# Side-chain recognition between a minibinder and a bacterial antitoxin

The target is a bacterial antitoxin: MSDKLPMILSTLEDIIFSLELIAKRFESIHSSDDFLADENGLEKLDSISMRLVAVGEGFKNIDKLTDKKLLIQYPSIDWKGVKGIRDILSHHYFDLDAETIFSICDNYLNELLLVAKQINKNFAHEYEDNTQ

The starting minibinder is: GEEEKEKLKAELRRIIADLFAQLQERFAQRRAIEAGGGDTPDGKERLREVNAIIAALQKTFIHYIFKLAAVKADD

This is the structural model for those sequences.
């Protein structure tokens, strides 16, 4: 039964779209202070935070849909950390949350996006092969 | 068990708070250098030094943030 395959691909595509949007929003942010400097920075902090949480939830769903057999193939990413992003934001200490989000974006965003694209490419090829 | 997991979470939070306080101190140091002539050769050297410390602190900070996230995900 291949009922889950279209949903897995759709979820991966949504994750990649969100990561690309985060990267675009992050282009003008050079320190955590930039998030807090004005309303435009605060809007980016909120948007990026929400999208990062959604990415983490998306990867939880990928694990669920693939019986935890897909993400384990890409061990360069700390998947427990990625899936736990929702739980690390304080929501009360804006300067701490800004530094947390900045550090994630500055240190992990590019690698996560690269790996997400590789997963999508490899999975799409495997899907085509299995439908023949 | 549960008591050991709560002790680990508390220790991780303590480390994270200490790292964040160190980052805030270095951000203040950087602002002071920038205000006091950061464009001079001496100011640029001091900025390079403090920025290297900040970068190292940020890498350590996010490492422990992700450790805490992983412990909480097991709840």
């Amino acid at each position: 039964m291949s009922d889950k395959l279209p949903m897995i691909l759709s979820t991966l595509e949504d994750i990649i779209f969100s990561l690309e949007l985060i990267a675009k929003r992050f282009e003008s942010i050079h320190s955590s202070d930039d998030f807090l400097a004005d309303e435009n920075g605060l809007e980016k902090l909120d948007s990026i935070s929400m999208r990062l949480v959604a990415v983490g939830e998306g990867f939880k769903n990928i694990d669920k849909l693939t019986d935890k057999k897909l993400l384990i193939q890409y061990p360069s990413i700390d998947w427990k950390g990625v899936k736990g992003i929702r739980d690390i934001l304080s929501h009360h200490y804006f300067d701490l949350d800004a530094e947390t989000i900045f550090s994630i974006c500055d240190n992990y965003l590019n690698e996560l996006l690269l790996v997400a694209k590789q997963i999508n490419k490899n999975f799409a090829h495997e899907y085509e092969d299995n439908t023949q | 068990g549960e008591e050991e997991k709560e002790k680990l979470k508390a220790e991780l939070r303590r480390i994270i708070a200490d790292l964040f306080a160190q980052l805030q101190e270095r951000f203040a140091q950087r602002r002071a250098i920038e205000a006091g002539g950061g464009d001079t050769p001496d100011g640029k050297e001091r900025l390079r030094e403090v920025n290297a410390i900040i970068a190292a602190l940020q890498k350590t900070f996010i490492h422990y943030i992700f450790k805490l996230a992983a412990v909480k995900a097991d709840d």

Every structure and every verdict on binding here comes from a computed prediction, not from a measurement.

## The binder's N-terminus and the face of helix 2

The first candidate, E2->D, probably impairs predicted binding. Binder E2, at the start of helix 1, has no stable contact with the target, yet shortening it leaves the complex without a reliable model. The contacts do not explain this, and the starting design is retained.

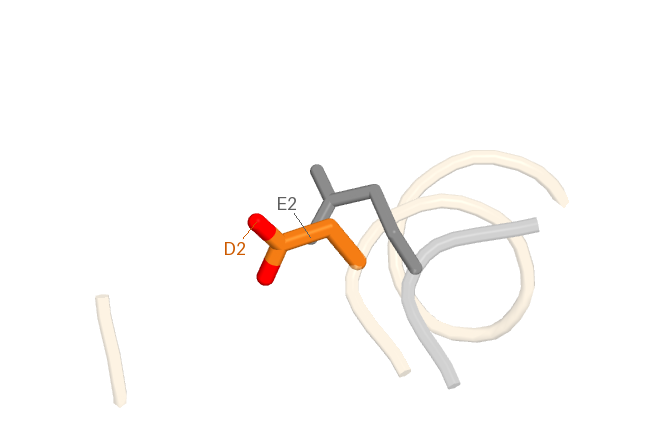
E2->D, with no target residue near enough to draw; close-ups show the old side chain in gray, the new one in orange and target residues in blue. Here and below, any dashes link polar atoms that lie close in one sampled model; the description keeps to bonds found in a majority of the models.

In helix 2, I65->M is predicted to impair binding severely. The isoleucine rests against target I88 and T100, whereas the methionine variant cannot be placed with confidence. Both side chains are hydrophobic, so the site may depend on isoleucine's compact, branched shape.

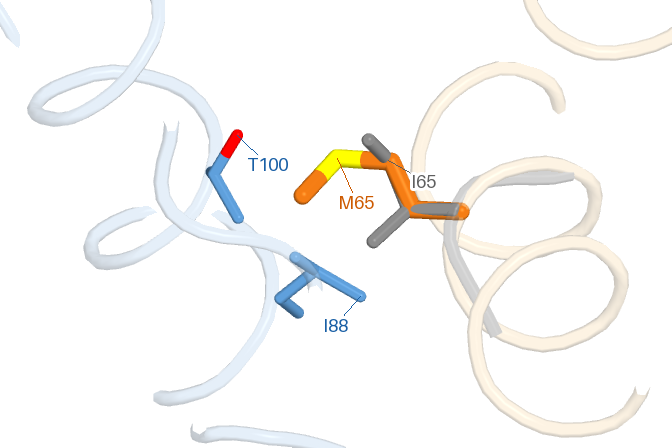
I65->M laid onto the earlier design's pose, beside target I88 and T100.

Predicted binding also suffers greatly with I62->K. Binder I62 lies against target S103, I104 and Y108, and with lysine no dependable arrangement emerges. A likely cost is burying a charge on a partly nonpolar surface.

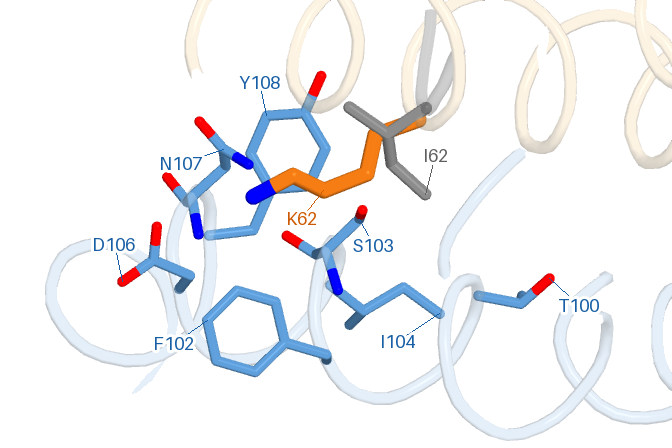
I62->K laid onto the earlier pose, near target S103, I104, N107 and Y108.

A69->V leaves predicted binding about the same and is not kept. Binder A69 sits over target G84, and valine reaches target I88 as well. That gain may be offset nearby, where binder A70 and K72 lose their packing against target K80 and D87, respectively.

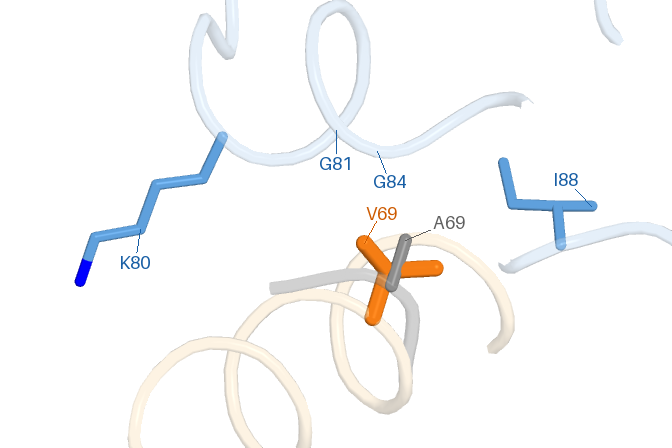
A69->V with target K80, G81, G84 and I88.

Together, I62->H and K72->H make little difference to predicted binding. Binder H62 hydrogen-bonds to target S103 and trades contact with I104 for N107, while binder H72 stays against target D87 but loses lysine's hydrogen bond to its backbone. Packing shifts elsewhere along helix 2 too. Gains and losses may cancel, and the starting sequence remains the best design so far.

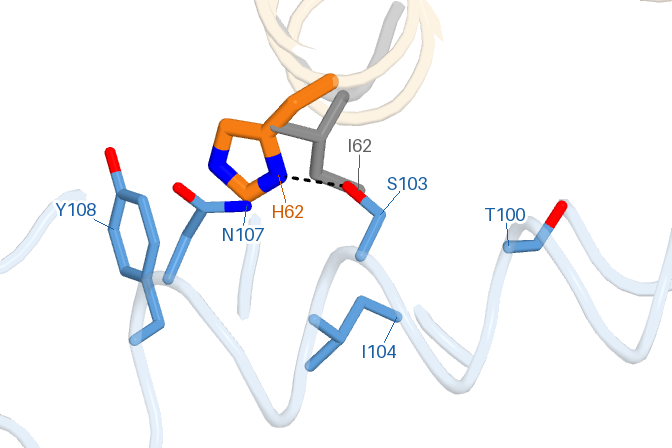
I62->H among target S103, I104, N107 and Y108.

## Helix 1 opposite target S32 and E99

F27->H is predicted to improve binding greatly. The binder's phenylalanine only grazes target S32 and E99, whereas histidine hydrogen-bonds to both and lies against target D33. Its ring nitrogens appear to give this polar patch partners that a phenyl ring cannot supply. Although binder K72 loses its packing on target D87, this becomes the best design so far.

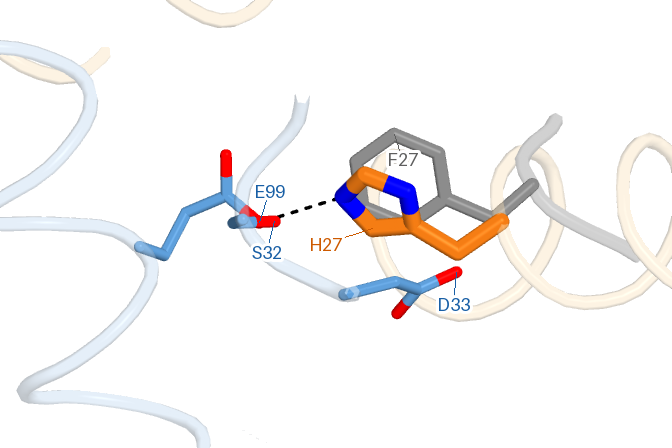
F27->H facing target S32, D33 and E99.

From that design, H27->L sharply impairs predicted binding. Leucine cannot make histidine's hydrogen bonds to target S32 and E99, and the variant finds no convincing position on the target. This supports the inference that the site rewards polar groups, and H27 stays.

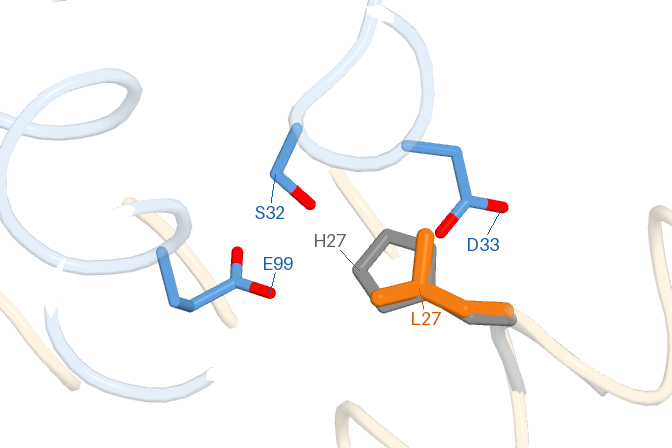
H27->L laid onto the earlier pose, with target S32, D33 and E99.

## Along helix 2 and away from the interface

The mutation I62->A improves predicted binding and is carried forward with H27. Alanine keeps contact with target S103 and Y108 while giving up I104. Around it, binder K59, I65 and F66 gain contacts with target N107, T100 and V82, respectively, though F66 leaves target I88. A small residue that favors helices may let its neighbors settle more closely.

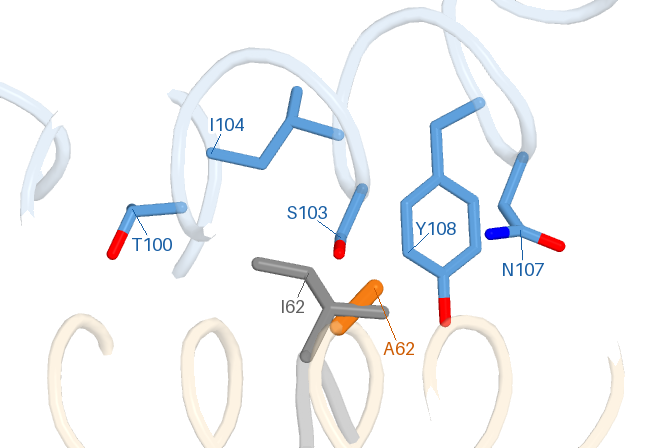
I62->A beside target S103, I104, N107 and Y108.

A candidate combining G1->S and R14->E is predicted to bind about as well as the best design so far, and neither mutation is kept. Neither binder position engages the target consistently, before or after, which may be why even a charge reversal passes with little effect.

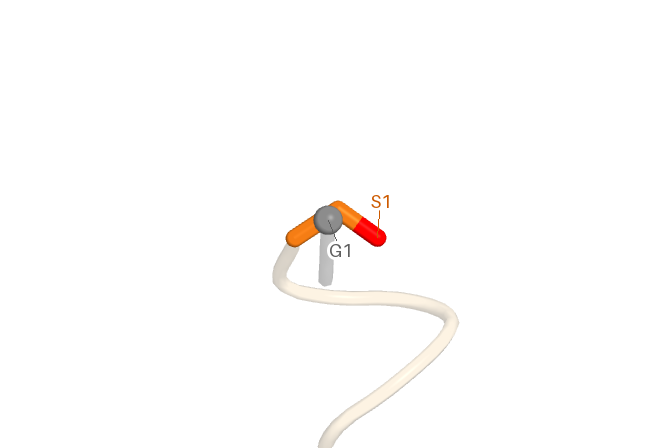
G1->S, with no target residue close enough to be shown.

With A69->D, predicted binding falls steeply. The binder's alanine fits against target G81 and G84, where the absence of side chains exposes the helical backbone. The aspartate variant has no trustworthy pose, plausibly because its carboxylate would have to shed water in this close fit.

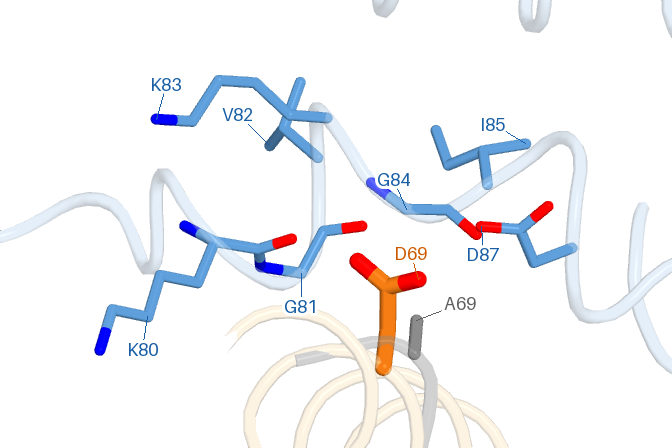
A69->D laid onto the earlier pose, near target K80, G81, G84 and D87.

F61->W is expected to impair binding heavily. Binder F61 covers target E99 and T100, and tryptophan extends to L96 and S103 as well. Binder A62 gains target N107, but binder I65 loses target T100. The larger ring may disturb the neighboring fit even as it touches more of the target.

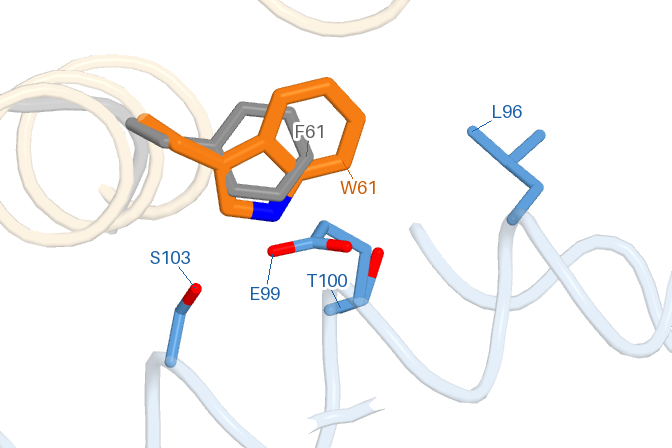
F61->W against target L96, E99, T100 and S103.

At the end of helix 2, D74->Y impairs predicted binding. Tyrosine still touches target K80, but a hydrogen bond replaces aspartate's salt bridge, suggesting that the negative charge matters. Farther away, binder Q24 loses its hydrogen bond to target D95.

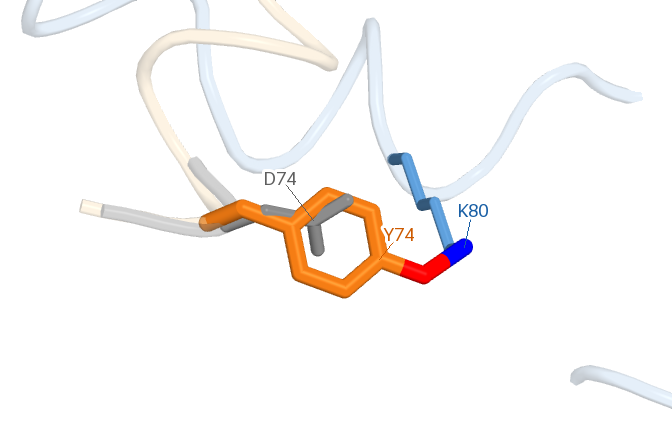
D74->Y next to target K80.

## Both helices across the target's G81 to Y108 surface

A large loss of predicted binding follows L23->R in helix 1. Arginine preserves leucine's packing against target E99 and adds a salt bridge to it, while binder A62 gains contacts with target N107 and Y108. However, binder H27 loses its hydrogen bonds to target S32 and E99, as does binder Q24 to target D95. Arginine may compete with histidine for E99, displacing a more valuable arrangement.

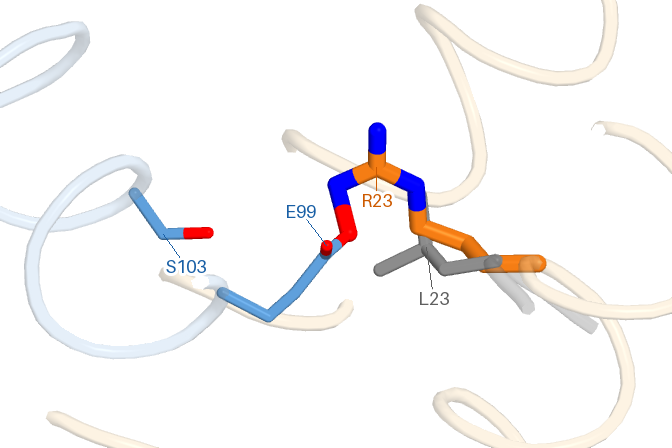
L23->R with target E99 and S103.

The paired mutations I65->Y and A69->Y are predicted to impair binding drastically. Binder I65 meets target I88 and T100, and binder A69 meets target G81 and G84; with both tyrosines, the binder has no well-defined placement. Crowding is a reasonable explanation, though neither mutation can be blamed separately.

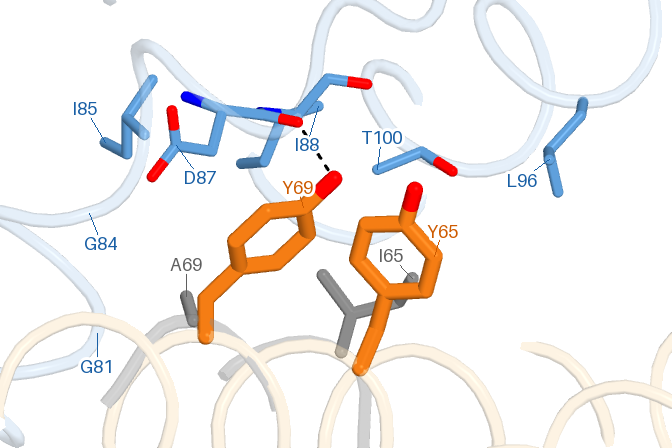
I65->Y and A69->Y near target G81, G84, I88 and T100.

F20->K weakens predicted binding. The ring of binder F20 spans target D95, L96 and E99, and lysine exchanges those contacts for a salt bridge with target D97. The hydrogen bond from binder Q24 to target D95 also disappears. The new ion pair apparently fails to repay these losses, so the design with H27 and A62 stands.

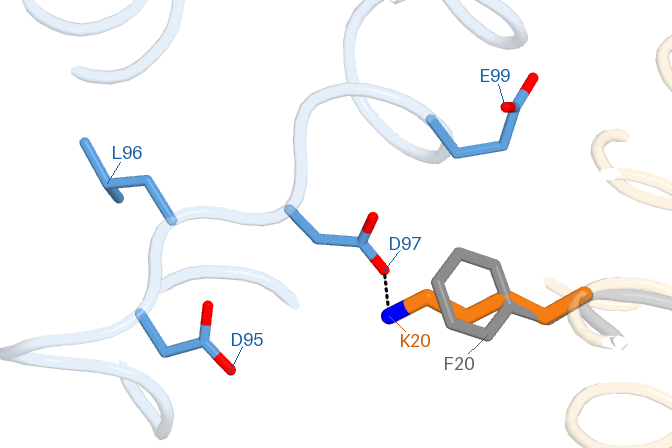
F20->K among target D95, L96, D97 and E99.

Combining F66->L with K72->L is predicted to improve binding, and both are kept. Binder L66 retains target G81 and Y108 but lacks phenylalanine's contacts with V82 and I104. Binder L72 rests against target D87 without lysine's hydrogen bond to its backbone. These sparser contacts do not explain the gain, and it cannot be assigned to either mutation alone.

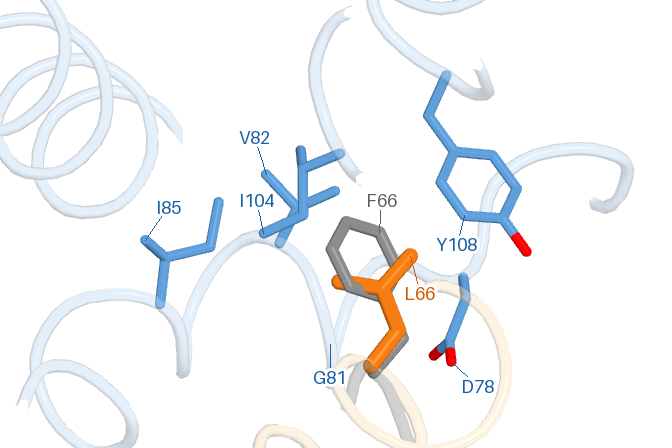
F66->L beside target G81, V82, I104 and Y108.

On that background, F20->L impairs predicted binding and is set aside. Leucine keeps target L96 and E99 but no longer reaches D95. Binder H27, A62 and D74 gain some packing elsewhere, evidently too little to compensate. Taken with the lysine result, this suggests that the site prefers a broad aromatic face.

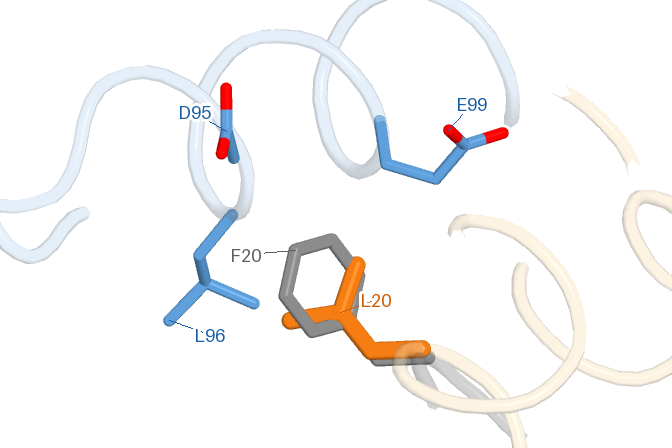
F20->L with target D95, L96 and E99.

## The whole interface

The best design overall carries F27->H, I62->A, F66->L and K72->L, and is predicted to bind far better than the start.

Its sequence is: GEEEKEKLKAELRRIIADLFAQLQERHAQRRAIEAGGGDTPDGKERLREVNAIIAALQKTFAHYILKLAAVLADD

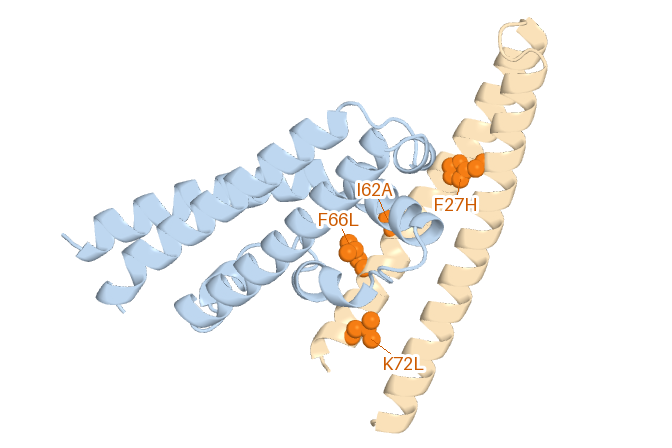
The final complex, with the target in pale blue, the binder in pale orange and side chains that differ from the start as orange spheres.

On the binder's helix 1, the predictions favor a mix of packing and well-placed hydrogen bonds around target E99. They prefer phenylalanine at 20, leucine over arginine at 23, and above all histidine at 27, linking target S32 and E99. In the final model, binder Q58 also hydrogen-bonds to E99 from helix 2, and binder R30 and R31 form salt bridges with target D33, although these positions are untested.

On helix 2, they favor a nonpolar face of modest bulk: phenylalanine at 61, alanine at 62, isoleucine at 65, and alanine or valine at 69 over target G84. Leucines at 66 and 72 are favored as a pair, and aspartate at 74 complements target K80.

The predictions disfavor lysine at 62, aspartate at 69, methionine at 65 and larger rings in the middle of helix 2. Nor does the target's acidity make a positive charge useful everywhere: lysine at 20 and arginine at 23 each form a salt bridge, yet each costs existing contacts and impairs predicted binding.